Q: How can a nanobody grip a surface where oily side chains lie beside acidic groups and exposed backbone? Burying the former is favorable, but the latter need partners to replace the water they lose. The target here is a protein adenylyltransferase.

Target sequence: MYVIETLRRHGKEIRERFSVRRMGVFGSYARGDQREGSDVDILVEFDKPTFDNFMDLSIYLKDLLGKEVDLVTPNSLSPYIRPMVEKEVVWCG

Starting nanobody: EVQLVESGGRLVRTGGSLRLSCAASGYTSGFKESGWFRQAPGKEREVVAAILIGSNLYWYADSVKGRFTISRDNAKNTVYLQMNSLKPEDTAVYYCARPGGDYFTDDYPKSMGYWGQGTQVTVSS

Structure prediction before any mutation:
């Protein structure tokens, strides 16, 4: 329920610890039709996109939210899917 | 080690239907996009369909739109391609692909680092 608000509340830490430029929620948690056990879909733009930043952020978010998290970067999305994600994303900072 | 295994390819008649499966094993965490590609003899590999898991986001090449449907079963870590109204020009080796390797730093399509061995689909007149 409070996924987006929780992420906004921790935005400074997330940006500073993991070199995040901005981050948003898409999918069921952005639409509000999530079910119990749904993964939280997160679109993240890094200033420094490294394996460590990606994996460490994933672990941090899982602990913070108490939910499974699927992290996605814009660069990794196909040019076919990327606009669809960007249309529905709710930015958290 | 991540492995993708396609199955379900066979000979079918024009107008027939077929479902392909792509089962993933090994390390597969964190990646949302999956795609089906195909390659006919003497042609370049082309993207056929893509799905972003956990959302209602999917894309189809114009040549298959309305005939093919991509889907996923998360419990089985498997992606499907339902192919209806098959035509001889759909004859190809079909491959599934998923992000891998340097996904976090590579741009698409280099981010698609895991590929299966392919499954042959042959559509007869």
């Amino acid at each position: 329920m409070y996924v987006i608000e929780t992420l906004r509340r921790h935005g400074k830490e997330i940006r500073e610890r993991f070199s995040v430029r901005r981050m948003g929620v898409f999918g069921s948690y952005a639409r509000g039709d999530q079910r119990e056990g749904s993964d939280v879909d997160i679109l993240v733009e890094f200033d420094k996109p490294t394996f460590d930043n990606f994996m460490d952020l994933s672990i941090y978010l899982k602990d913070l939210l108490g939910k499974e998290v699927d992290l996605v970067t814009p660069n990794s999305l196909s040019p076919y899917i990327r606009p669809m994600v960007e249309k529905e994303v709710v930015w958290c900072g | 080690e991540v492995q993708l295994v396609e199955s379900g390819g066979r000979l079918v008649r024009t107008g027939g239907s077929l479902r392909l499966s792509c089962a993933a094993s090994g390390y597969t965490s964190g990646f949302k996009e999956s795609g089906w590609f195909r390659q006919a003899p003497g042609k370049e590999r082309e993207v056929v369909a893509a799905i972003l898991i956990g959302s209602n986001l999917y894309w189809y090449a114009d040549s298959v739109k309305g005939r093919f449907t991509i889907s996923r079963d998360n419990a089985k870590n498997t992606v499907y391609l339902q192919m209806n109204s098959l035509k001889p020009e759909d004859t190809a080796v079909y491959y599934c692909a998923r992000p891998g390797g340097d996904y976090f730093t590579d741009d698409y399509p280099k981010s698609m680092g895991y590929w299966g061995q392919g499954t042959q689909v042959t559509v007869s007149s």

A: It has to match both shape and chemistry. All structures and binding effects discussed here are inferred by computation, not measured. Numbering runs sequentially along each chain, without an antibody scheme, and residues belong to the nanobody unless assigned to the target. Each mutant is made from and compared with the parent, the best design so far, which is replaced only when computed binding goes up.

Q: What happens with lysine 32 to asparagine, tyrosine 58 to alanine and tyrosine 108 to tryptophan?

A: Lys32 in CDR1 forms salt bridges with target Asp41 and Asp70, and Tyr58 in CDR2 grazes target Ile81 and Met84. Tyr108 in CDR3 shares a backbone hydrogen bond with target Asn75 and lies against target Leu77, Ser78 and Pro79. Computed binding holds about level. Asn32 loses the salt bridges, while Trp108 adds contact with target Tyr80, so a loss and a gain may cancel.

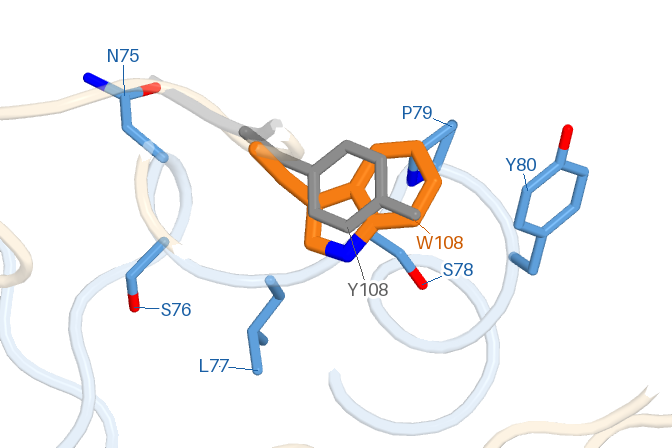
Tyrosine 108 to tryptophan beside target Asn75 through Tyr80, with the old side chain gray, the new one orange and target residues blue. In every panel, a dashed line is a polar contact in that particular model; the description keeps to bonds found in a majority of the models.

Q: And phenylalanine 104 to valine?

A: Phe104 in CDR3 rests on target Phe51 and Phe54. There is little change in computed binding. Valine keeps only the second contact but gains a backbone hydrogen bond to target Thr73, which may compensate.

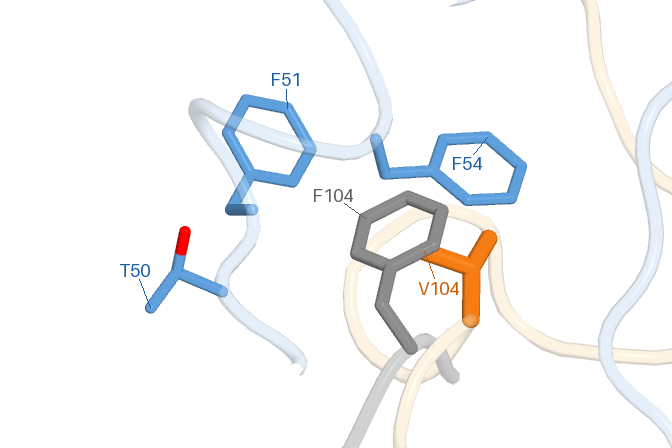
Phenylalanine 104 to valine, near target Thr50, Phe51 and Phe54.

Q: What about glutamate 33 to isoleucine?

A: Glu33 in CDR1 hydrogen-bonds to both the backbone and side chain of target Ser78 and leans on target Ile81. Computed binding goes down. The mutant cannot be placed reliably on the target, plausibly because a hydrocarbon side chain cannot make those bonds.

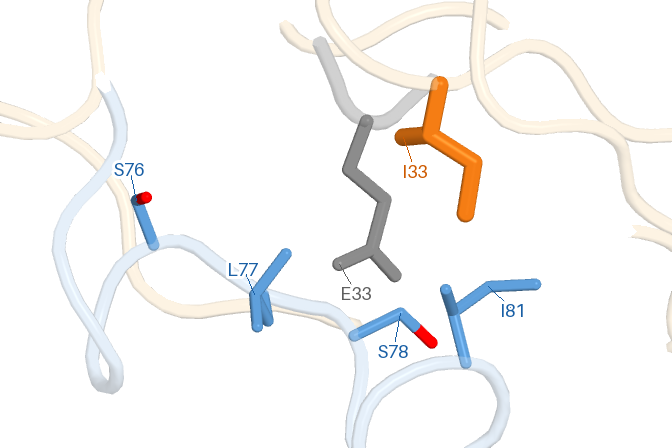
Glutamate 33 to isoleucine, near target Ser78 and Ile81.

Q: Suppose glutamate 33 to phenylalanine comes with asparagine 56 to glutamate and aspartate 107 to asparagine?

A: Glu33 holds target Ser78, Asn56 in CDR2 has no lasting contact, and Asp107 in CDR3 brushes target Asn75. Together the substitutions send computed binding down, leaving the arrangement of the complex uncertain. Lost hydrogen bonds at position 33 could be responsible, but the effects are not separated.

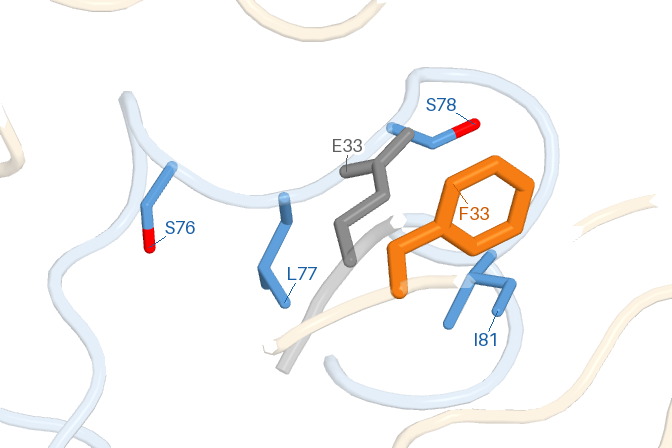
Glutamate 33 to phenylalanine, with target Ser76, Leu77, Ser78 and Ile81.

Q: How does phenylalanine 104 to isoleucine fare?

A: The parent's ring meets target Phe51 and Phe54, and computed binding is about the same without it. Isoleucine touches both and also reaches target Pro49, suggesting that this patch accepts nonpolar bulk whether aromatic or not.

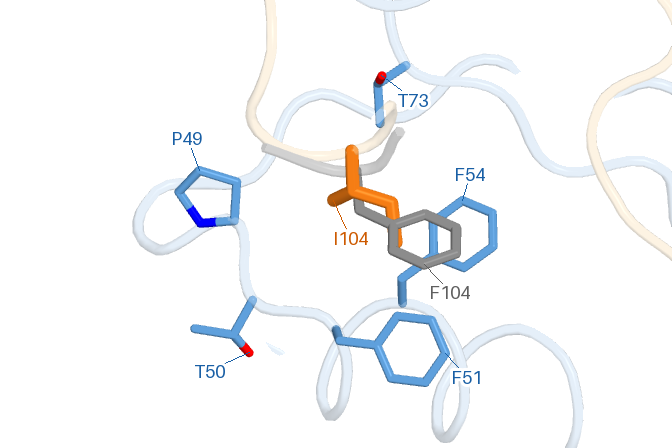
Phenylalanine 104 to isoleucine, beside target Pro49, Phe51 and Phe54.

Q: What comes of phenylalanine 31 to asparagine, asparagine 56 to glycine and aspartate 102 to proline?

A: None of the old residues, one in each CDR, touches the target consistently. Computed binding goes up, and this mutant becomes the parent. The nanobody shifts, with Asn31 against target Asp70, Pro102 skimming target Asn75 and Ser76, and Gly56 still without a steady partner. Phe104 leaves target Phe54 and takes over from Tyr108 the backbone hydrogen bond to target Asn75. Proline may stiffen CDR3 in a useful shape, though no single substitution can be credited.

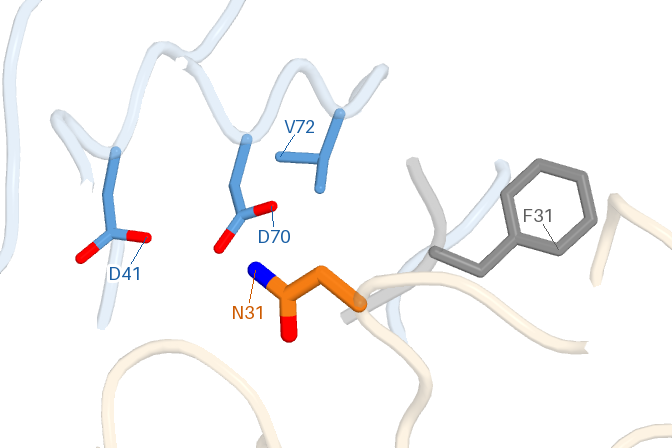
Phenylalanine 31 to asparagine, near target Asp41, Asp70 and Val72.

Q: On that parent, what does glutamate 33 to methionine do?

A: Glu33 retains its hydrogen bonds to target Ser78. Computed binding goes down sharply, and no dependable placement emerges. Methionine is similarly long and flexible, so reach without the carboxylate seems insufficient.

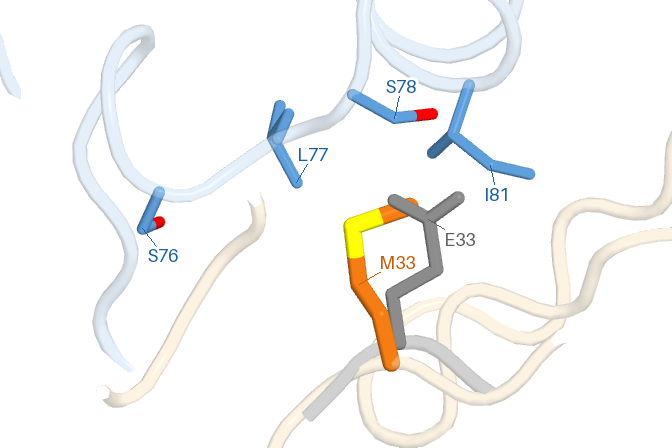
Glutamate 33 to methionine, overlaid on the parent's pose near target Ser78 and Ile81.

Q: And glutamate 33 to tyrosine, serine 55 to asparagine and phenylalanine 104 to threonine?

A: Glu33 bonds to target Ser78, Ser55 in CDR2 lightly touches target Phe26 and Asp41, and Phe104 lies along target Asn75 through Ser78. Computed binding goes far down. The new contacts are too uncertain to describe. Removing Glu33 is a likely cause, although the other substitutions may contribute.

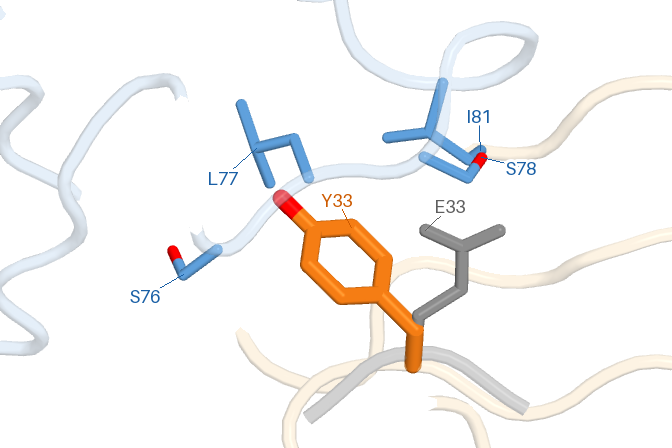
Glutamate 33 to tyrosine, superimposed on the parent's pose beside target Ser78 and Ile81.

Q: What about tyrosine 103 to serine?

A: Tyr103 in CDR3 sits against target Asn75. With serine, computed binding goes down. The small side chain finds no steady contact and the nanobody shifts, returning Phe104 to target Phe51 and Phe54 and handing its backbone bond back to Tyr108. The tyrosine ring may therefore help hold the parent's loop arrangement.

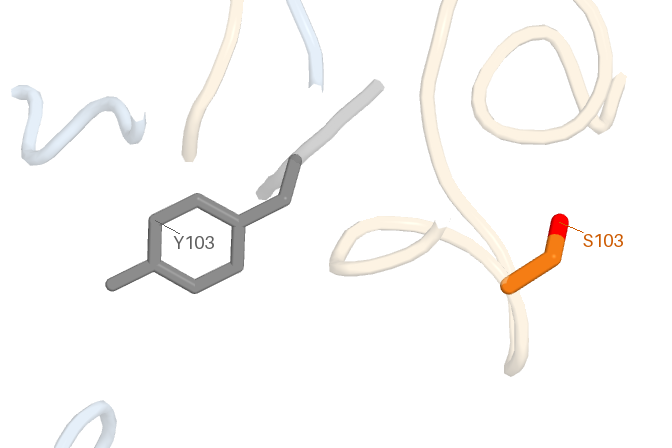
Tyrosine 103 to serine, with the parent laid onto the new pose and no target residue close enough to draw.

Q: How does glutamate 33 to asparagine compare?

A: Glutamate contacts target Ser78 and Ile81, and this replacement takes computed binding a long way down. No trustworthy pose results. Asparagine can form hydrogen bonds, but its shorter, neutral side chain probably cannot reproduce these ones.

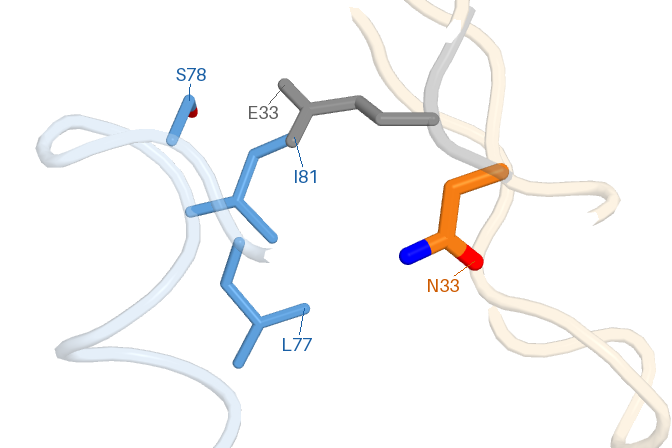
Glutamate 33 to asparagine, near target Leu77, Ser78 and Ile81.

Q: And glutamate 33 to aspartate?

A: The parent's carboxylate reaches the backbone and hydroxyl of target Ser78. Computed binding again goes down steeply, with the complex poorly defined. Aspartate keeps the charge but is one carbon shorter, which suggests that the carboxylate's exact position matters.

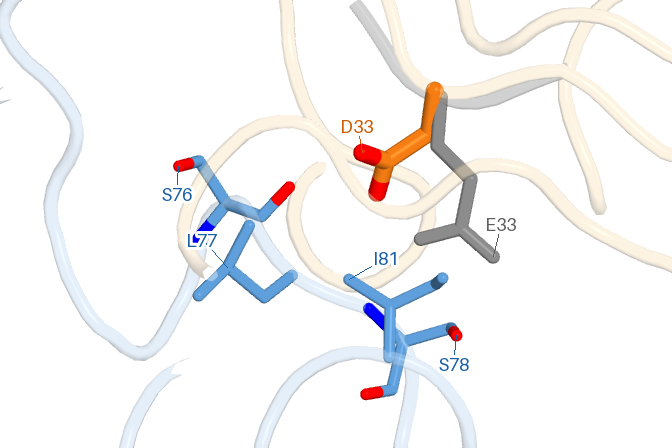
Glutamate 33 to aspartate, overlaid on the parent's pose by target Ser78 and Ile81.

Q: What does glutamate 33 to histidine give?

A: The same bonds to target Ser78 are at stake. Computed binding goes down by a wide margin, and the docking is uncertain. Though polar, the ring presumably lacks glutamate's geometry as well as its negative charge.

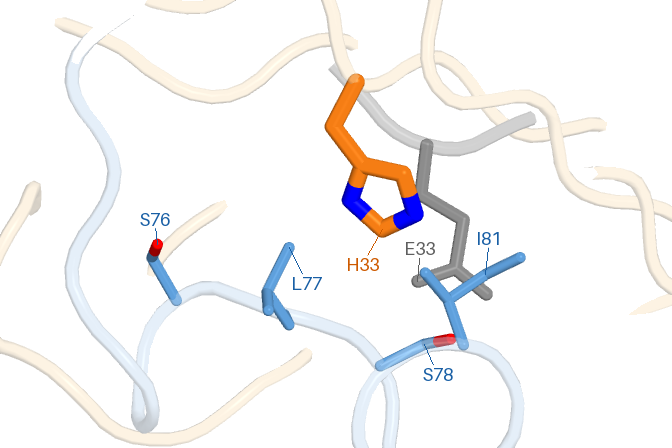
Glutamate 33 to histidine, with target Ser76, Leu77, Ser78 and Ile81.

Q: What about leucine 52 to histidine?

A: Leu52 in CDR2 nestles against target Phe26, Leu77 and Ile81. Computed binding goes up greatly, making this the new parent. Of those partners His52 keeps only target Phe26, while Ser55 gains a backbone hydrogen bond to target Arg31 and Tyr103 reaches target Ser76. A polar ring may suit this border between an aromatic residue and the target's nearby Asp41 and Asp70, though the contacts do not fully explain so large a gain.

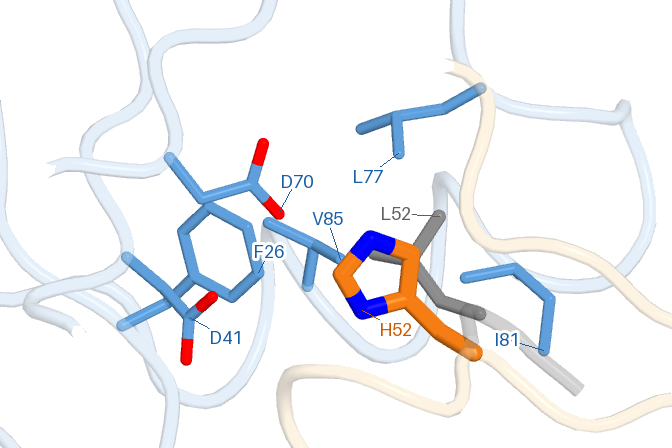
Leucine 52 to histidine, among target Phe26, Asp41, Asp70, Leu77 and Ile81.

Q: And glycine 54 to valine?

A: Gly54 in CDR2 just grazes target Asp41. Computed binding stays roughly where it is. Valine meets target Asp39 and Asp70, but Ser55 loses its bond to target Arg31. Nonpolar contact with carboxylates probably offers little in return.

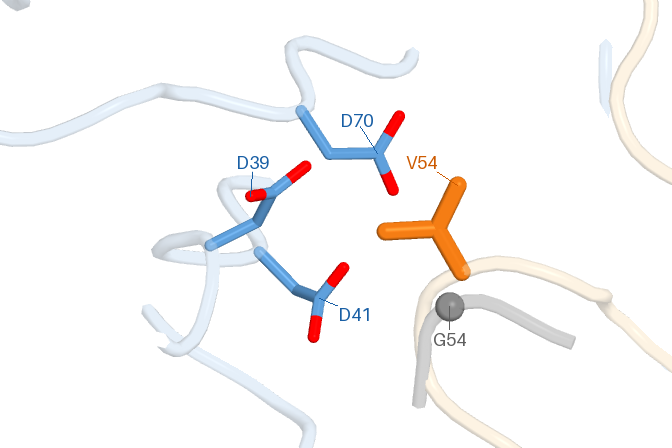
Glycine 54 to valine, facing target Asp39, Asp41 and Asp70.

Q: What happens with glutamate 33 to proline?

A: Glu33 bonds to target Ser78 in this parent too. Computed binding goes down heavily. Pro33 makes no lasting contact, the nanobody moves, and Tyr103 leaves target Asn75 and Ser76. A new hydrogen bond from His52 to target Asp70 apparently cannot make up for the missing glutamate.

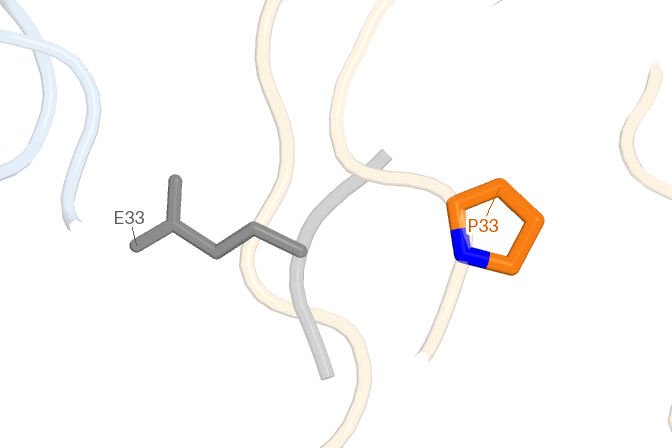
Glutamate 33 to proline, with the parent superimposed on the new pose and no target residue near enough to show.

Q: How about glutamate 33 to aspartate, serine 55 to valine and proline 102 to alanine together?

A: Glu33 holds target Ser78, Ser55 contacts target Phe26 and Arg31, and Pro102 brushes target Asn75 and Ser76. The combination drives computed binding far down, without a reliable structure. Aspartate alone has a similar effect on the previous parent, so it may be explanation enough.

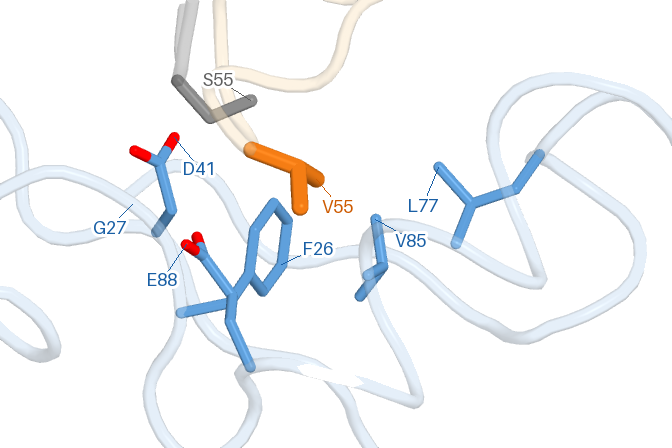
Serine 55 to valine, overlaid on the parent's pose near target Phe26, Gly27 and Asp41.

Q: What does glycine 54 to aspartate do?

A: Glycine makes only glancing contact with target Asp41. Computed binding goes down. Asp54 presses on target Asp70 and brings its negative charge close to target Asp39 and Asp41 as well. Since valine is tolerated, repulsion is a likelier cause than size.

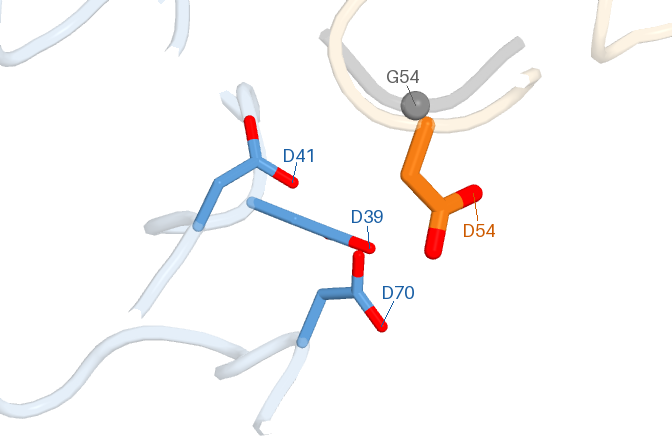
Glycine 54 to aspartate, beside target Asp39, Asp41 and Asp70.

Q: And proline 109 to glutamate?

A: Pro109 in CDR3 has no consistent partner on the target. Computed binding goes up, and the substitution is kept. Glu109 has no such partner either, so contacts do not explain the gain; an effect on loop shape is possible.

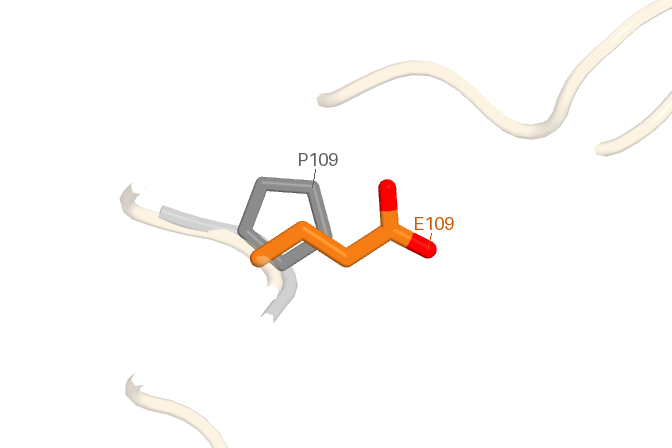
Proline 109 to glutamate, with no target residue close enough to appear.

Q: Which design comes out best overall?

A: That last mutant, whose computed binding is far above the start's and whose interface is predicted with confidence. It carries phenylalanine 31 to asparagine, leucine 52 to histidine, asparagine 56 to glycine, aspartate 102 to proline and proline 109 to glutamate.

Its sequence: EVQLVESGGRLVRTGGSLRLSCAASGYTSGNKESGWFRQAPGKEREVVAAIHIGSGLYWYADSVKGRFTISRDNAKNTVYLQMNSLKPEDTAVYYCARPGGPYFTDDYEKSMGYWGQGTQVTVSS

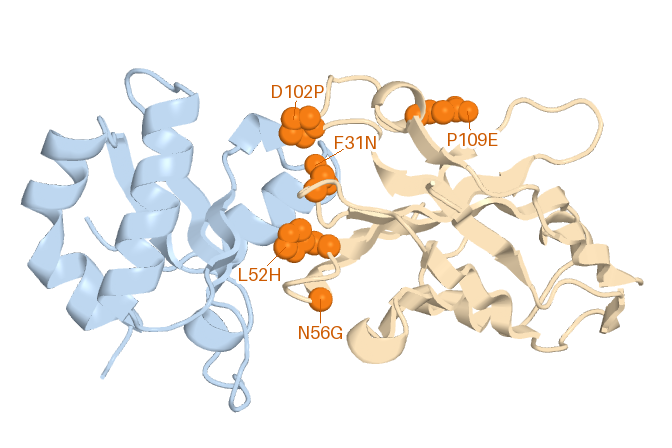
The whole final complex, with the target pale blue, the nanobody pale orange and side chains that differ from the start as orange spheres.

Q: So what does this target want from a binder?

A: Above all, the predictions favor glutamate at 33, apparently for both its length and its carboxylate, hydrogen-bonded to target Ser78. They also strongly favor histidine over leucine at 52, against target Phe26.

Along target Asn75 through Ser78, they favor tyrosine over serine at 103 and an arrangement in which Phe104 and Asn31 hydrogen-bond to the target's backbone. Valine and isoleucine are tolerated at 104 in the starting pose but untested in the shifted one. Asn31, Gly56 and Pro102 are supported only as a group, and Glu109 helps for reasons that remain unclear.

Hydrophobic side chains complete the modelled interface: Val47, Trp59 and Tyr108 on target Tyr80, Ala50 on target Ile81, and Leu57 on target Met84 and Val85. Most of these are never varied here.

The predictions argue against replacing Glu33, even with aspartate, against shrinking Tyr103 to serine, and against a negative charge at 54, facing the target's cluster of aspartates.